User: I'm looking at a nanobody (a VHH) meant to bind TusB, a sulfurtransferase complex subunit from Oceanospirillaceae. Here are the sequences, numbered straight along each chain rather than by an antibody scheme.
Target, possibly one domain of the protein: MSNETLHILSKGPGSADLFSKCLMTLNENDHLLLIEDGVYWATKGVAEALDSIPCSVSLLKADLEARGVSNTLGNVVDDNEFVNLTANYKRSISWF
Starting binder: EVQLVESGGGLVQAGGSLRLSCVASGIGANLLAAAWYRQPPGNERDWVATILGDLTFYADSVKGRFTVSRDNAKNTLYLQMNSLEPEDTATYYCWDVAHNIWGQGTLVTVSS
How does it sit?

Expert: On a patch of helices and loops. The binder's second loop, CDR2, covers target Pro13, Tyr40, Trp41, Thr43 and Val46 with Leu52, Leu55 and Phe57, while its Thr50 hydrogen-bonds to the backbone of Pro13. CDR3 reaches the other side: Trp95 lies on target Asp17, Val97 on Phe19 and Trp41, Ala98 on Ala49 and Leu50, and Asn100 on Ser20. From the framework, Tyr37 hydrogen-bonds around Ala16 and Asp17, and Trp47 covers Pro13 and Gly14. All of this is computed, not measured: a structure prediction model supplies the poses, and its scoring of the interface supplies each effect on binding.

User: Start in CDR2. Does L52I together with G53A do anything to binding at all?

Expert: Yes, the prediction is that it weakens it, so the starting design stays the parent. Ile52 still touches target Pro13, Trp41 and Val46 but loses Tyr40, and Ala53 adds only a faint touch on Thr43. Nearby, Leu55 lets go of Thr43 and Val97 loses its backbone hydrogen bond to Ser20. Those losses fit the result, though the pair can't be separated.

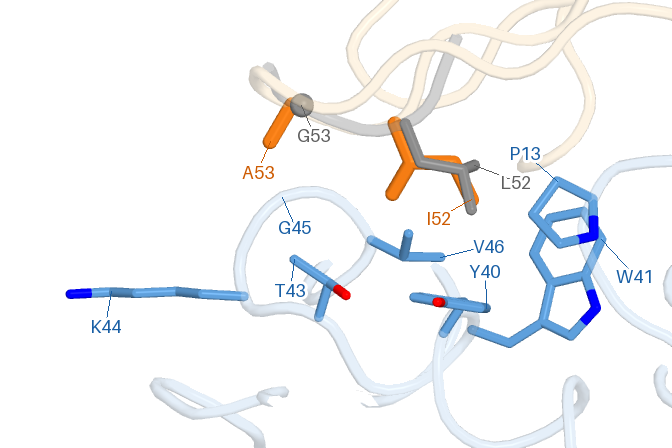
L52I and G53A beside target Pro13, Tyr40, Trp41 and Val46, with the old side chains gray, the new ones orange and the target blue. Only one of the repeated predictions is pictured each time, with dashes for its possible hydrogen bonds; the discussion ignores those that don't recur across predictions.

User: What happens to affinity for the target when L32Y, A35S and F57Y are introduced into the binder?

Expert: Affinity is predicted to fall, and the parent is unchanged. The contacts don't say why. Tyr57 still covers target Pro13 and Tyr40, as Phe57 did, and positions 32 and 35, both in CDR1, make only slight contact before and after. With three swaps at once, none can be singled out.

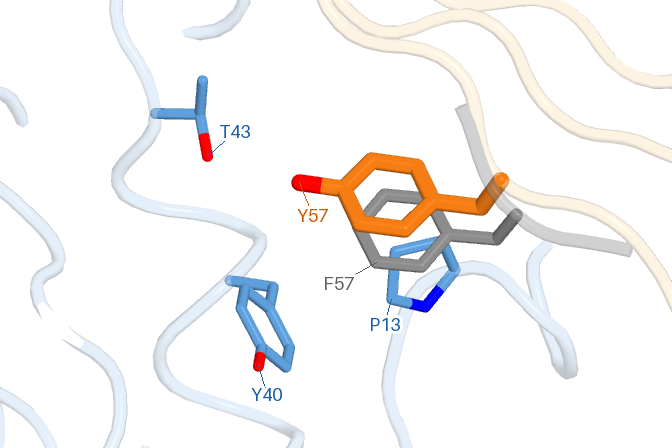
F57Y beside target Pro13, Tyr40 and Thr43.

User: Should I prioritize F57L when choosing which binders to make?

Expert: No, deprioritize it; predicted binding falls a long way, and the parent stays. This swap is alone, so the effect belongs to it. Phe57 lies against target Pro13 and Tyr40, and with Leu there the model no longer places the binder reliably. A likely reason is the loss of the flat aromatic ring, which suits a proline and a tyrosine.

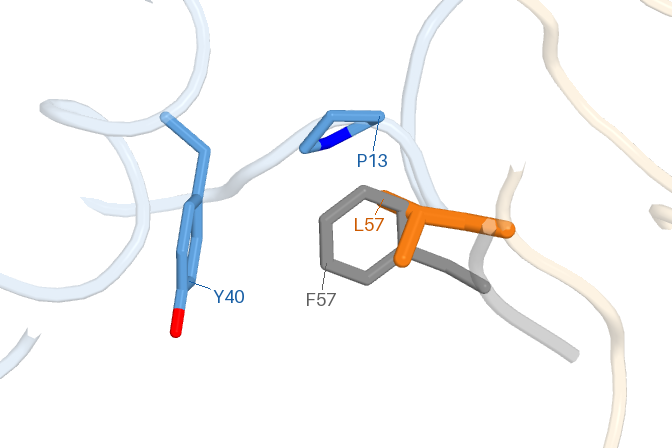
F57L beside target Pro13 and Tyr40.

User: Over to CDR3. Would W95Y with N100L tighten or loosen the grip on the target?

Expert: Tighten it, by prediction, and this variant becomes the new parent. Trp95 touched only target Asp17; Tyr95 meets Ala16, Asp17 and Ser20 and hydrogen-bonds to Ser20. Leu100 keeps Asn100's contact with Ser20 and adds Met24. Plausibly, the tyrosine's hydroxyl suits polar Ser20 while the leucine suits greasy Met24, but the two swaps share the credit.

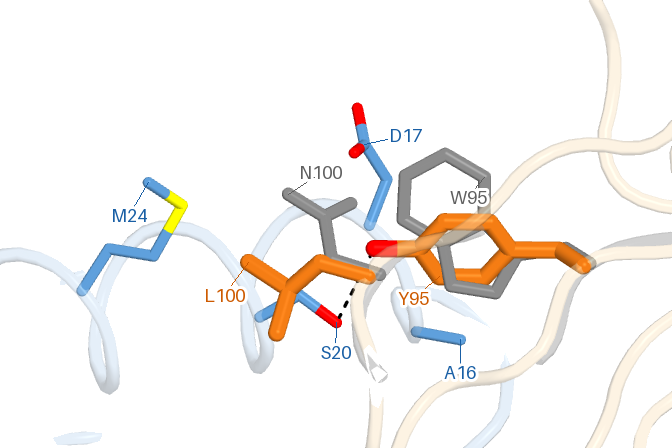
W95Y and N100L beside target Ala16, Asp17, Ser20 and Met24.

User: Is L52S plus F57Y an upgrade over the parent for binding?

Expert: No, it's a large downgrade as modelled, and the parent stays. Leu52 had covered target Pro13, Tyr40, Trp41 and Val46, but the variant has no dependable pose, so there are no new contacts to read. Small, polar Ser probably gives up much of that greasy contact, though F57Y may contribute.

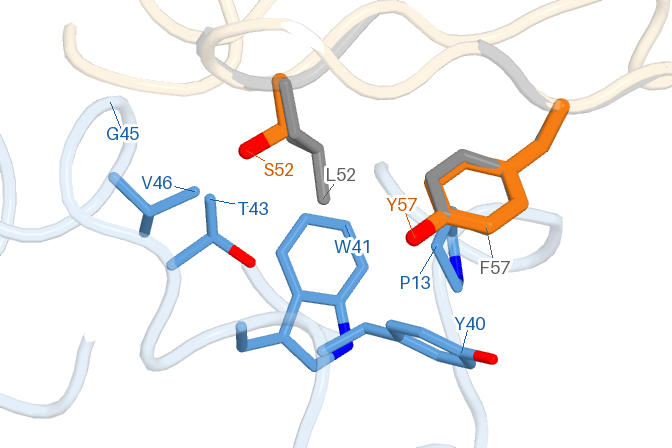
L52S and F57Y, laid onto the earlier design's pose, beside target Pro13, Tyr40, Trp41 and Val46.

User: Does F57W do anything to binding at all?

Expert: Not really; it's predicted to be neutral, and it isn't carried forward. Trp57 covers target Pro13 and Tyr40 just as Phe57 did, presumably because it is aromatic too. Two neighbouring contacts drop out, Leu32 with Gly45 and Leu52 with Tyr40, without a visible cost.

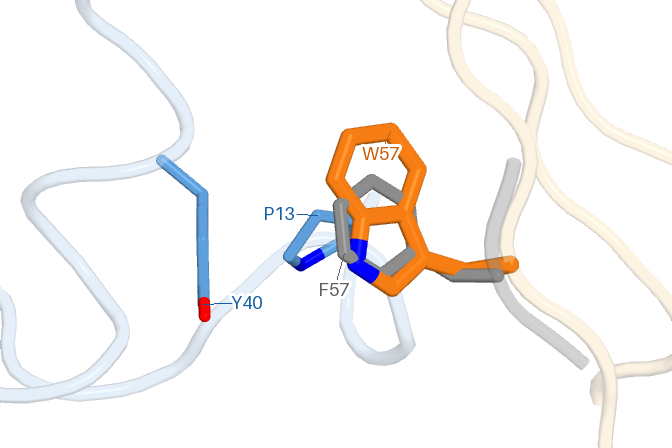
F57W beside target Pro13 and Tyr40.

User: What happens to affinity for the target when L100F is introduced into the binder?

Expert: Affinity is predicted to rise, and the variant becomes the new parent. Leu100 touched target Ser20 and Met24; Phe100 keeps both and adds Leu23. The larger side chain probably covers more of this greasy stretch of helix. As a lone swap, it earns the credit itself.

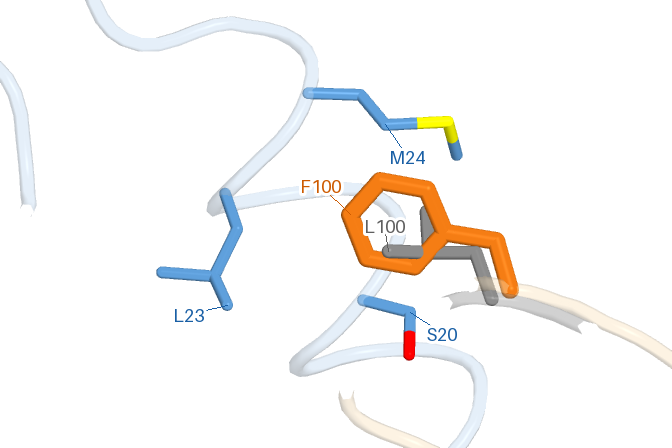
L100F beside target Ser20, Leu23 and Met24.

User: Should I prioritize N30T with Y95N when choosing which binders to make?

Expert: No, deprioritize it; binding is expected to fall, and the parent holds. Tyr95 had contacts with target Ala16, Asp17 and Ser20, including a hydrogen bond to Ser20. Asn95 keeps only a slight touch on Ala16, and the neighbouring Tyr37 loses its hydrogen bond to Asp17's side chain. Asn is probably too small to fill in for Tyr. Position 30, in CDR1, grazes Ala49 either way.

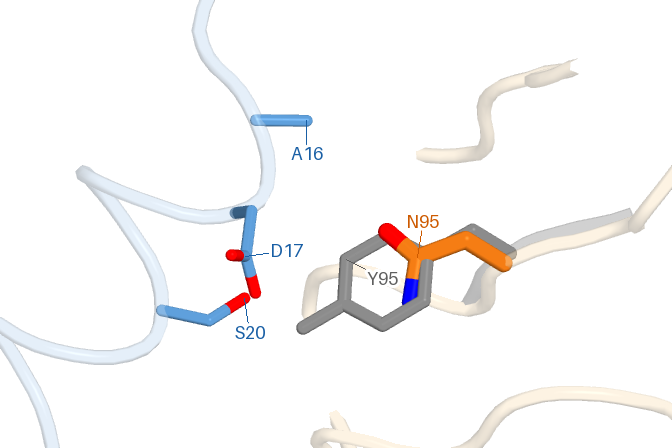
Y95N beside target Ala16, Asp17 and Ser20.

User: Would Y95W, A98L and F100K together tighten or loosen the grip on the target?

Expert: Loosen it, by a wide margin in the prediction, so the parent stays. The binder settles in a different pose: Trp95 now meets target Met24, Leu98 meets Pro54, and Lys100 hydrogen-bonds to Met24's backbone and touches Asn27. One likely problem is a charged Lys replacing Phe100 beside greasy Leu23 and Met24, but the three swaps can't be untangled.

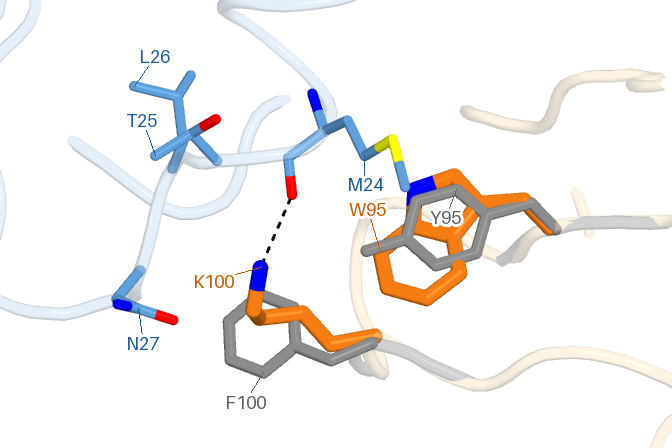
Y95W and F100K near target Met24 and Asn27, with the old binder laid onto the new pose.

User: Is the combination of A33L, Y95W and A98E an upgrade over the parent for binding?

Expert: No, it's a large predicted downgrade, and the parent is kept. Leu33, in CDR1, does gain contact with target Val46 and Ala49. Trp95 still hydrogen-bonds to Ser20 but gives up Ala16 and Asp17, while Glu98 only grazes Ala49, and the pose shifts. A charged Glu seems a poor match for a small, nonpolar Ala, though the blame stays shared.

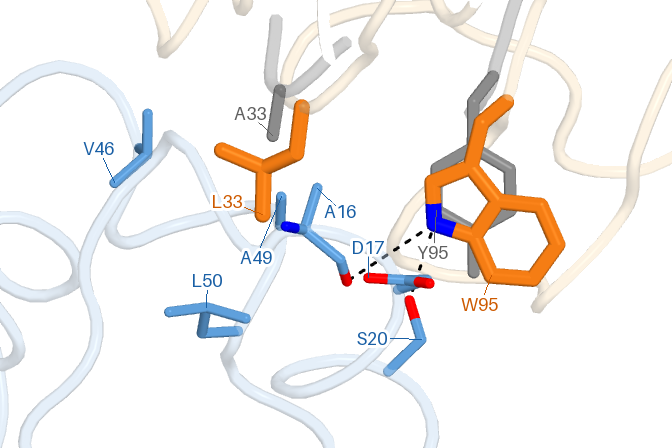
Y95W and A33L beside target Ala16, Asp17, Ser20, Val46 and Ala49.

User: Does introducing N30H, L52E and Y95F do anything to binding at all?

Expert: Yes, it's predicted to weaken it severely, leaving the parent in place. The model can't settle the variant on the target, so its contacts are unknown. In the parent, Leu52 lies against target Pro13, Trp41 and Val46, a greasy spot where a charged Glu is probably unwelcome. Y95F also removes the hydroxyl that could bond to Ser20, so more than one swap may matter.

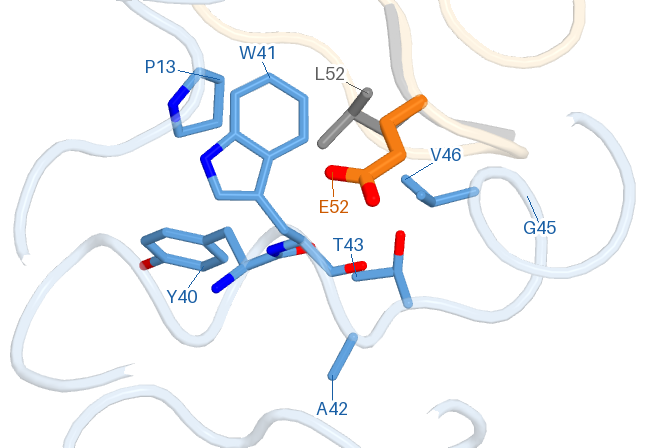
L52E, laid onto the earlier design's pose, beside target Pro13, Trp41 and Val46.

User: What happens to affinity for the target when L52F and L55R are introduced into the binder?

Expert: Affinity is predicted to fall steeply, and the parent remains. Again there is no trustworthy pose. Leu52 had its contacts with target Pro13, Trp41 and Val46, and Leu55 touched Thr43. Phe may be too bulky for the space Leu52 fills, but Arg55 arrives with it, so the cause is open.

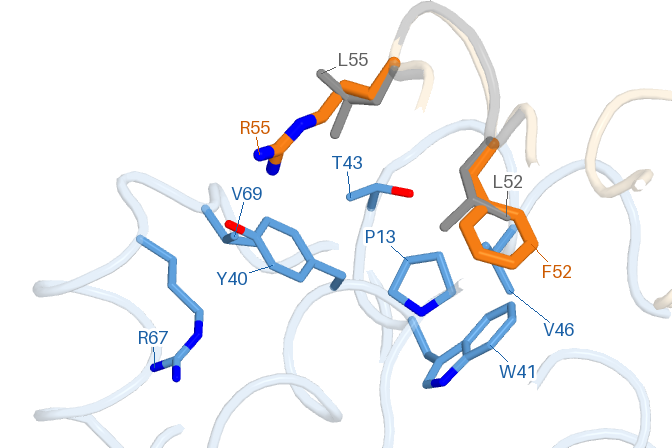
L52F and L55R, laid onto the earlier design's pose, beside target Pro13, Trp41, Thr43 and Val46.

User: Should I prioritize N30H, L52F and F57P when choosing which binders to make?

Expert: No, deprioritize it; predicted binding drops heavily and the parent stands. The placement is unreliable here too. F57P takes away the aromatic ring that covers target Pro13 and Tyr40, a likely loss, and L52F again alters the contact with Pro13, Trp41 and Val46. The variant can't divide the damage between them.

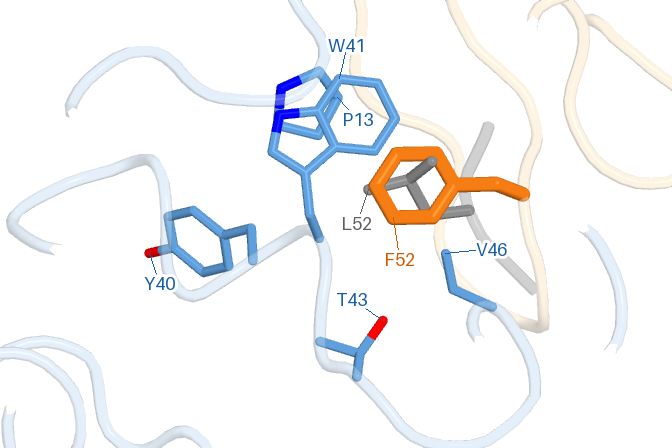
L52F beside target Pro13, Tyr40, Trp41 and Val46.

User: Would V97I tighten or loosen the grip on the target?

Expert: Neither, likely; the prediction barely moves, and the parent is unchanged. Ile97 keeps Val97's contacts with target Phe19 and Trp41 and the backbone hydrogen bond to Ser20, then adds Ala16. The two side chains are alike in character, which may be why so little changes.

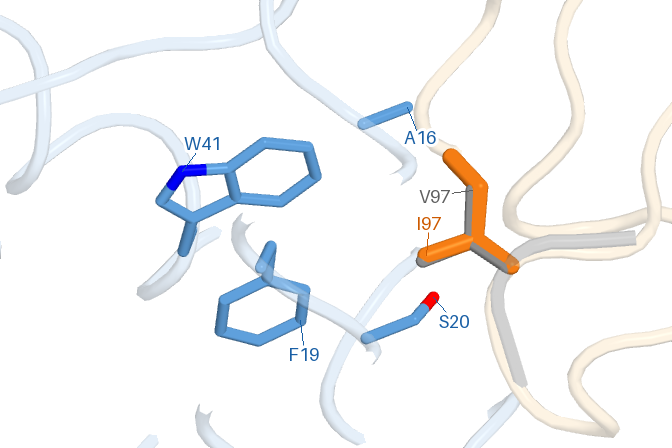
V97I beside target Ala16, Phe19, Ser20 and Trp41.

User: Is A98I an upgrade over the parent for binding?

Expert: No, it's a sideways move as computed, and the parent stays. Ile98 touches target Ala49 just as Ala98 did, while Leu32 loses its contact with Glu48. The extra bulk finds no new partner, which fits a flat result.

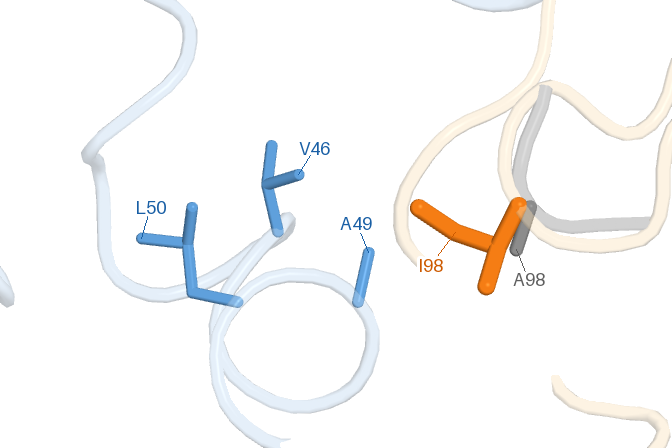
A98I beside target Val46, Ala49 and Leu50.

User: Does L32W with F57Y do anything to binding at all?

Expert: Yes, it's predicted to weaken it greatly, so the parent is kept. Leu32 had a contact with target Glu48; Trp32 only skims Gly45 and Glu48. Tyr57 holds Pro13 but loses Tyr40. The bulkier Trp may fit poorly in CDR1, but these modest losses don't fully explain so large a drop, and the swaps aren't separated.

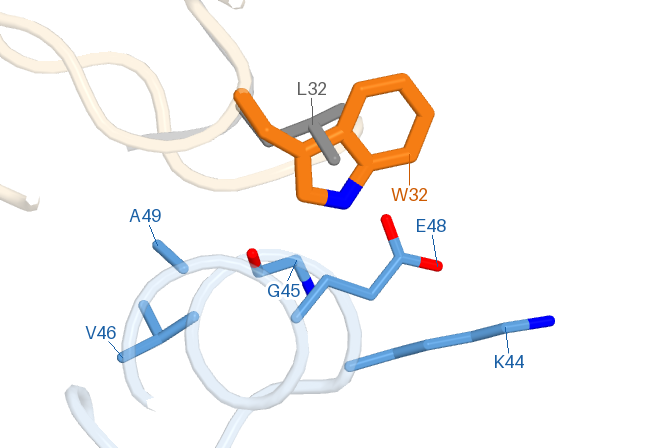
L32W beside target Gly45, Val46, Glu48 and Ala49.

User: What happens to affinity for the target when A33I, F57W and V97I are introduced into the binder?

Expert: Affinity is predicted to rise, and this variant becomes the new parent. Ala33 only grazed target Val46 and Ala49; Ile33 makes firm contact with both, and Leu32 now reaches Ala49. Trp57 keeps Pro13 and Tyr40, and Ile97 adds Ala16. F57W and V97I each looked neutral alone, so A33I, with its larger greasy side chain, may matter most. It has no solo test, though, and the three may work together.

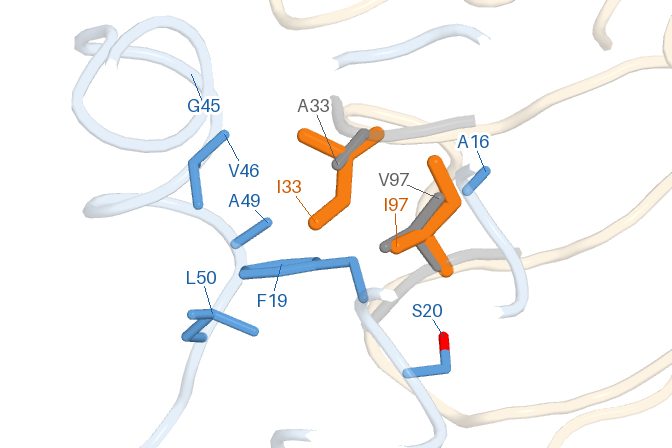
V97I and A33I beside target Ala16, Phe19, Trp-free helix residues Val46 and Ala49, and Ser20.

User: Should I prioritize T50I when choosing which binders to make?

Expert: No, deprioritize it; predicted binding falls a long way, and the parent stays. Thr50's side chain hydrogen-bonds to the backbone of target Pro13 and also rests against that residue. Ile can't make that hydrogen bond, the likely reason the model loses a dependable pose. Nothing else changes, so the effect is this swap's own.

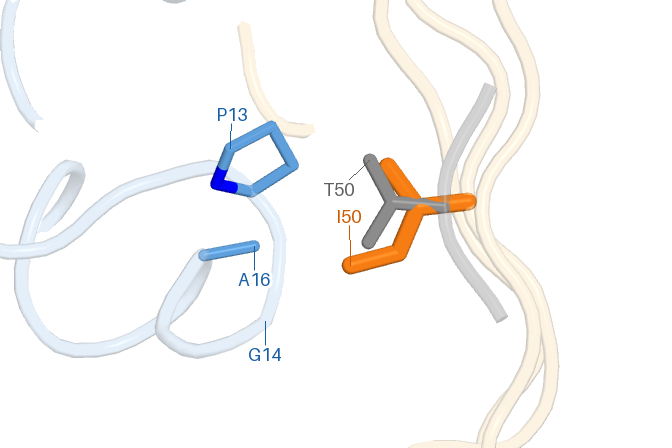
T50I beside target Pro13, Gly14 and Ala16.

User: Which design does that leave on top?

Expert: The variant with A33I, F57W and V97I, built on W95Y, N100L and then L100F. It is predicted to bind far better than the starting design, with a confidently modelled interface.
Final binder: EVQLVESGGGLVQAGGSLRLSCVASGIGANLLIAAWYRQPPGNERDWVATILGDLTWYADSVKGRFTVSRDNAKNTLYLQMNSLEPEDTATYYCYDIAHFIWGQGTLVTVSS

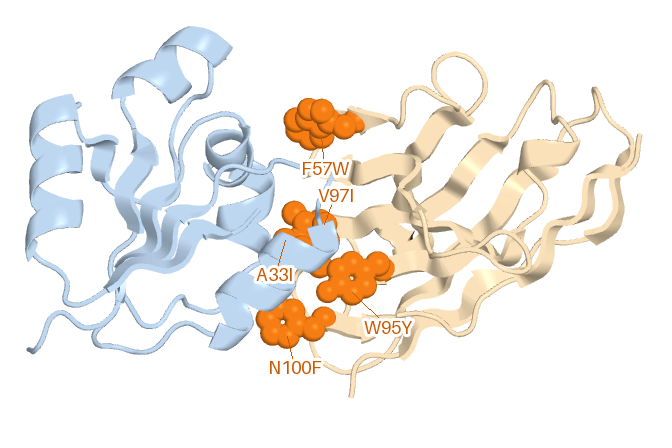
The whole final complex, with the target pale blue, the binder pale orange, and the side chains that differ from the start as orange spheres.

User: So what does this target want from a binder?

Expert: The predictions favor a greasy, well-filled surface with a few well-placed hydrogen bonds.

In CDR2, keep Thr50 for its bond to target Pro13's backbone; Ile there fails on its own. Keep an aromatic at 57, against Pro13 and Tyr40: Phe and Trp score alike, and Leu fails alone. Tyr there appears only in losing combinations, so it remains unsettled. Leu52 looks best left alone, since Ile, Ser, Glu and Phe all come up in variants that lose, though never by themselves.

In CDR3, Phe100 is the clearest gain, covering Leu23 and Met24. Tyr95 suits Ala16, Asp17 and Ser20; its arrival was paired with N100L, and variants replacing it with Asn, Trp or Phe all lose, always with other swaps. Position 97 takes Val or Ile, and 98 takes Ala or Ile, with little difference.

In CDR1, Ile33 is promising against Val46 and Ala49 but untested alone. Leu32 is the safer choice, as Tyr and Trp appear only in losing sets.

Tyr37 and Trp47 hold contacts throughout the final interface, but no variant tests them. Above all, avoid trading greasy contacts for charge: Glu at 52 or 98, Arg at 55 and Lys at 100 all sit in variants predicted to lose badly, even if none is proved the sole cause.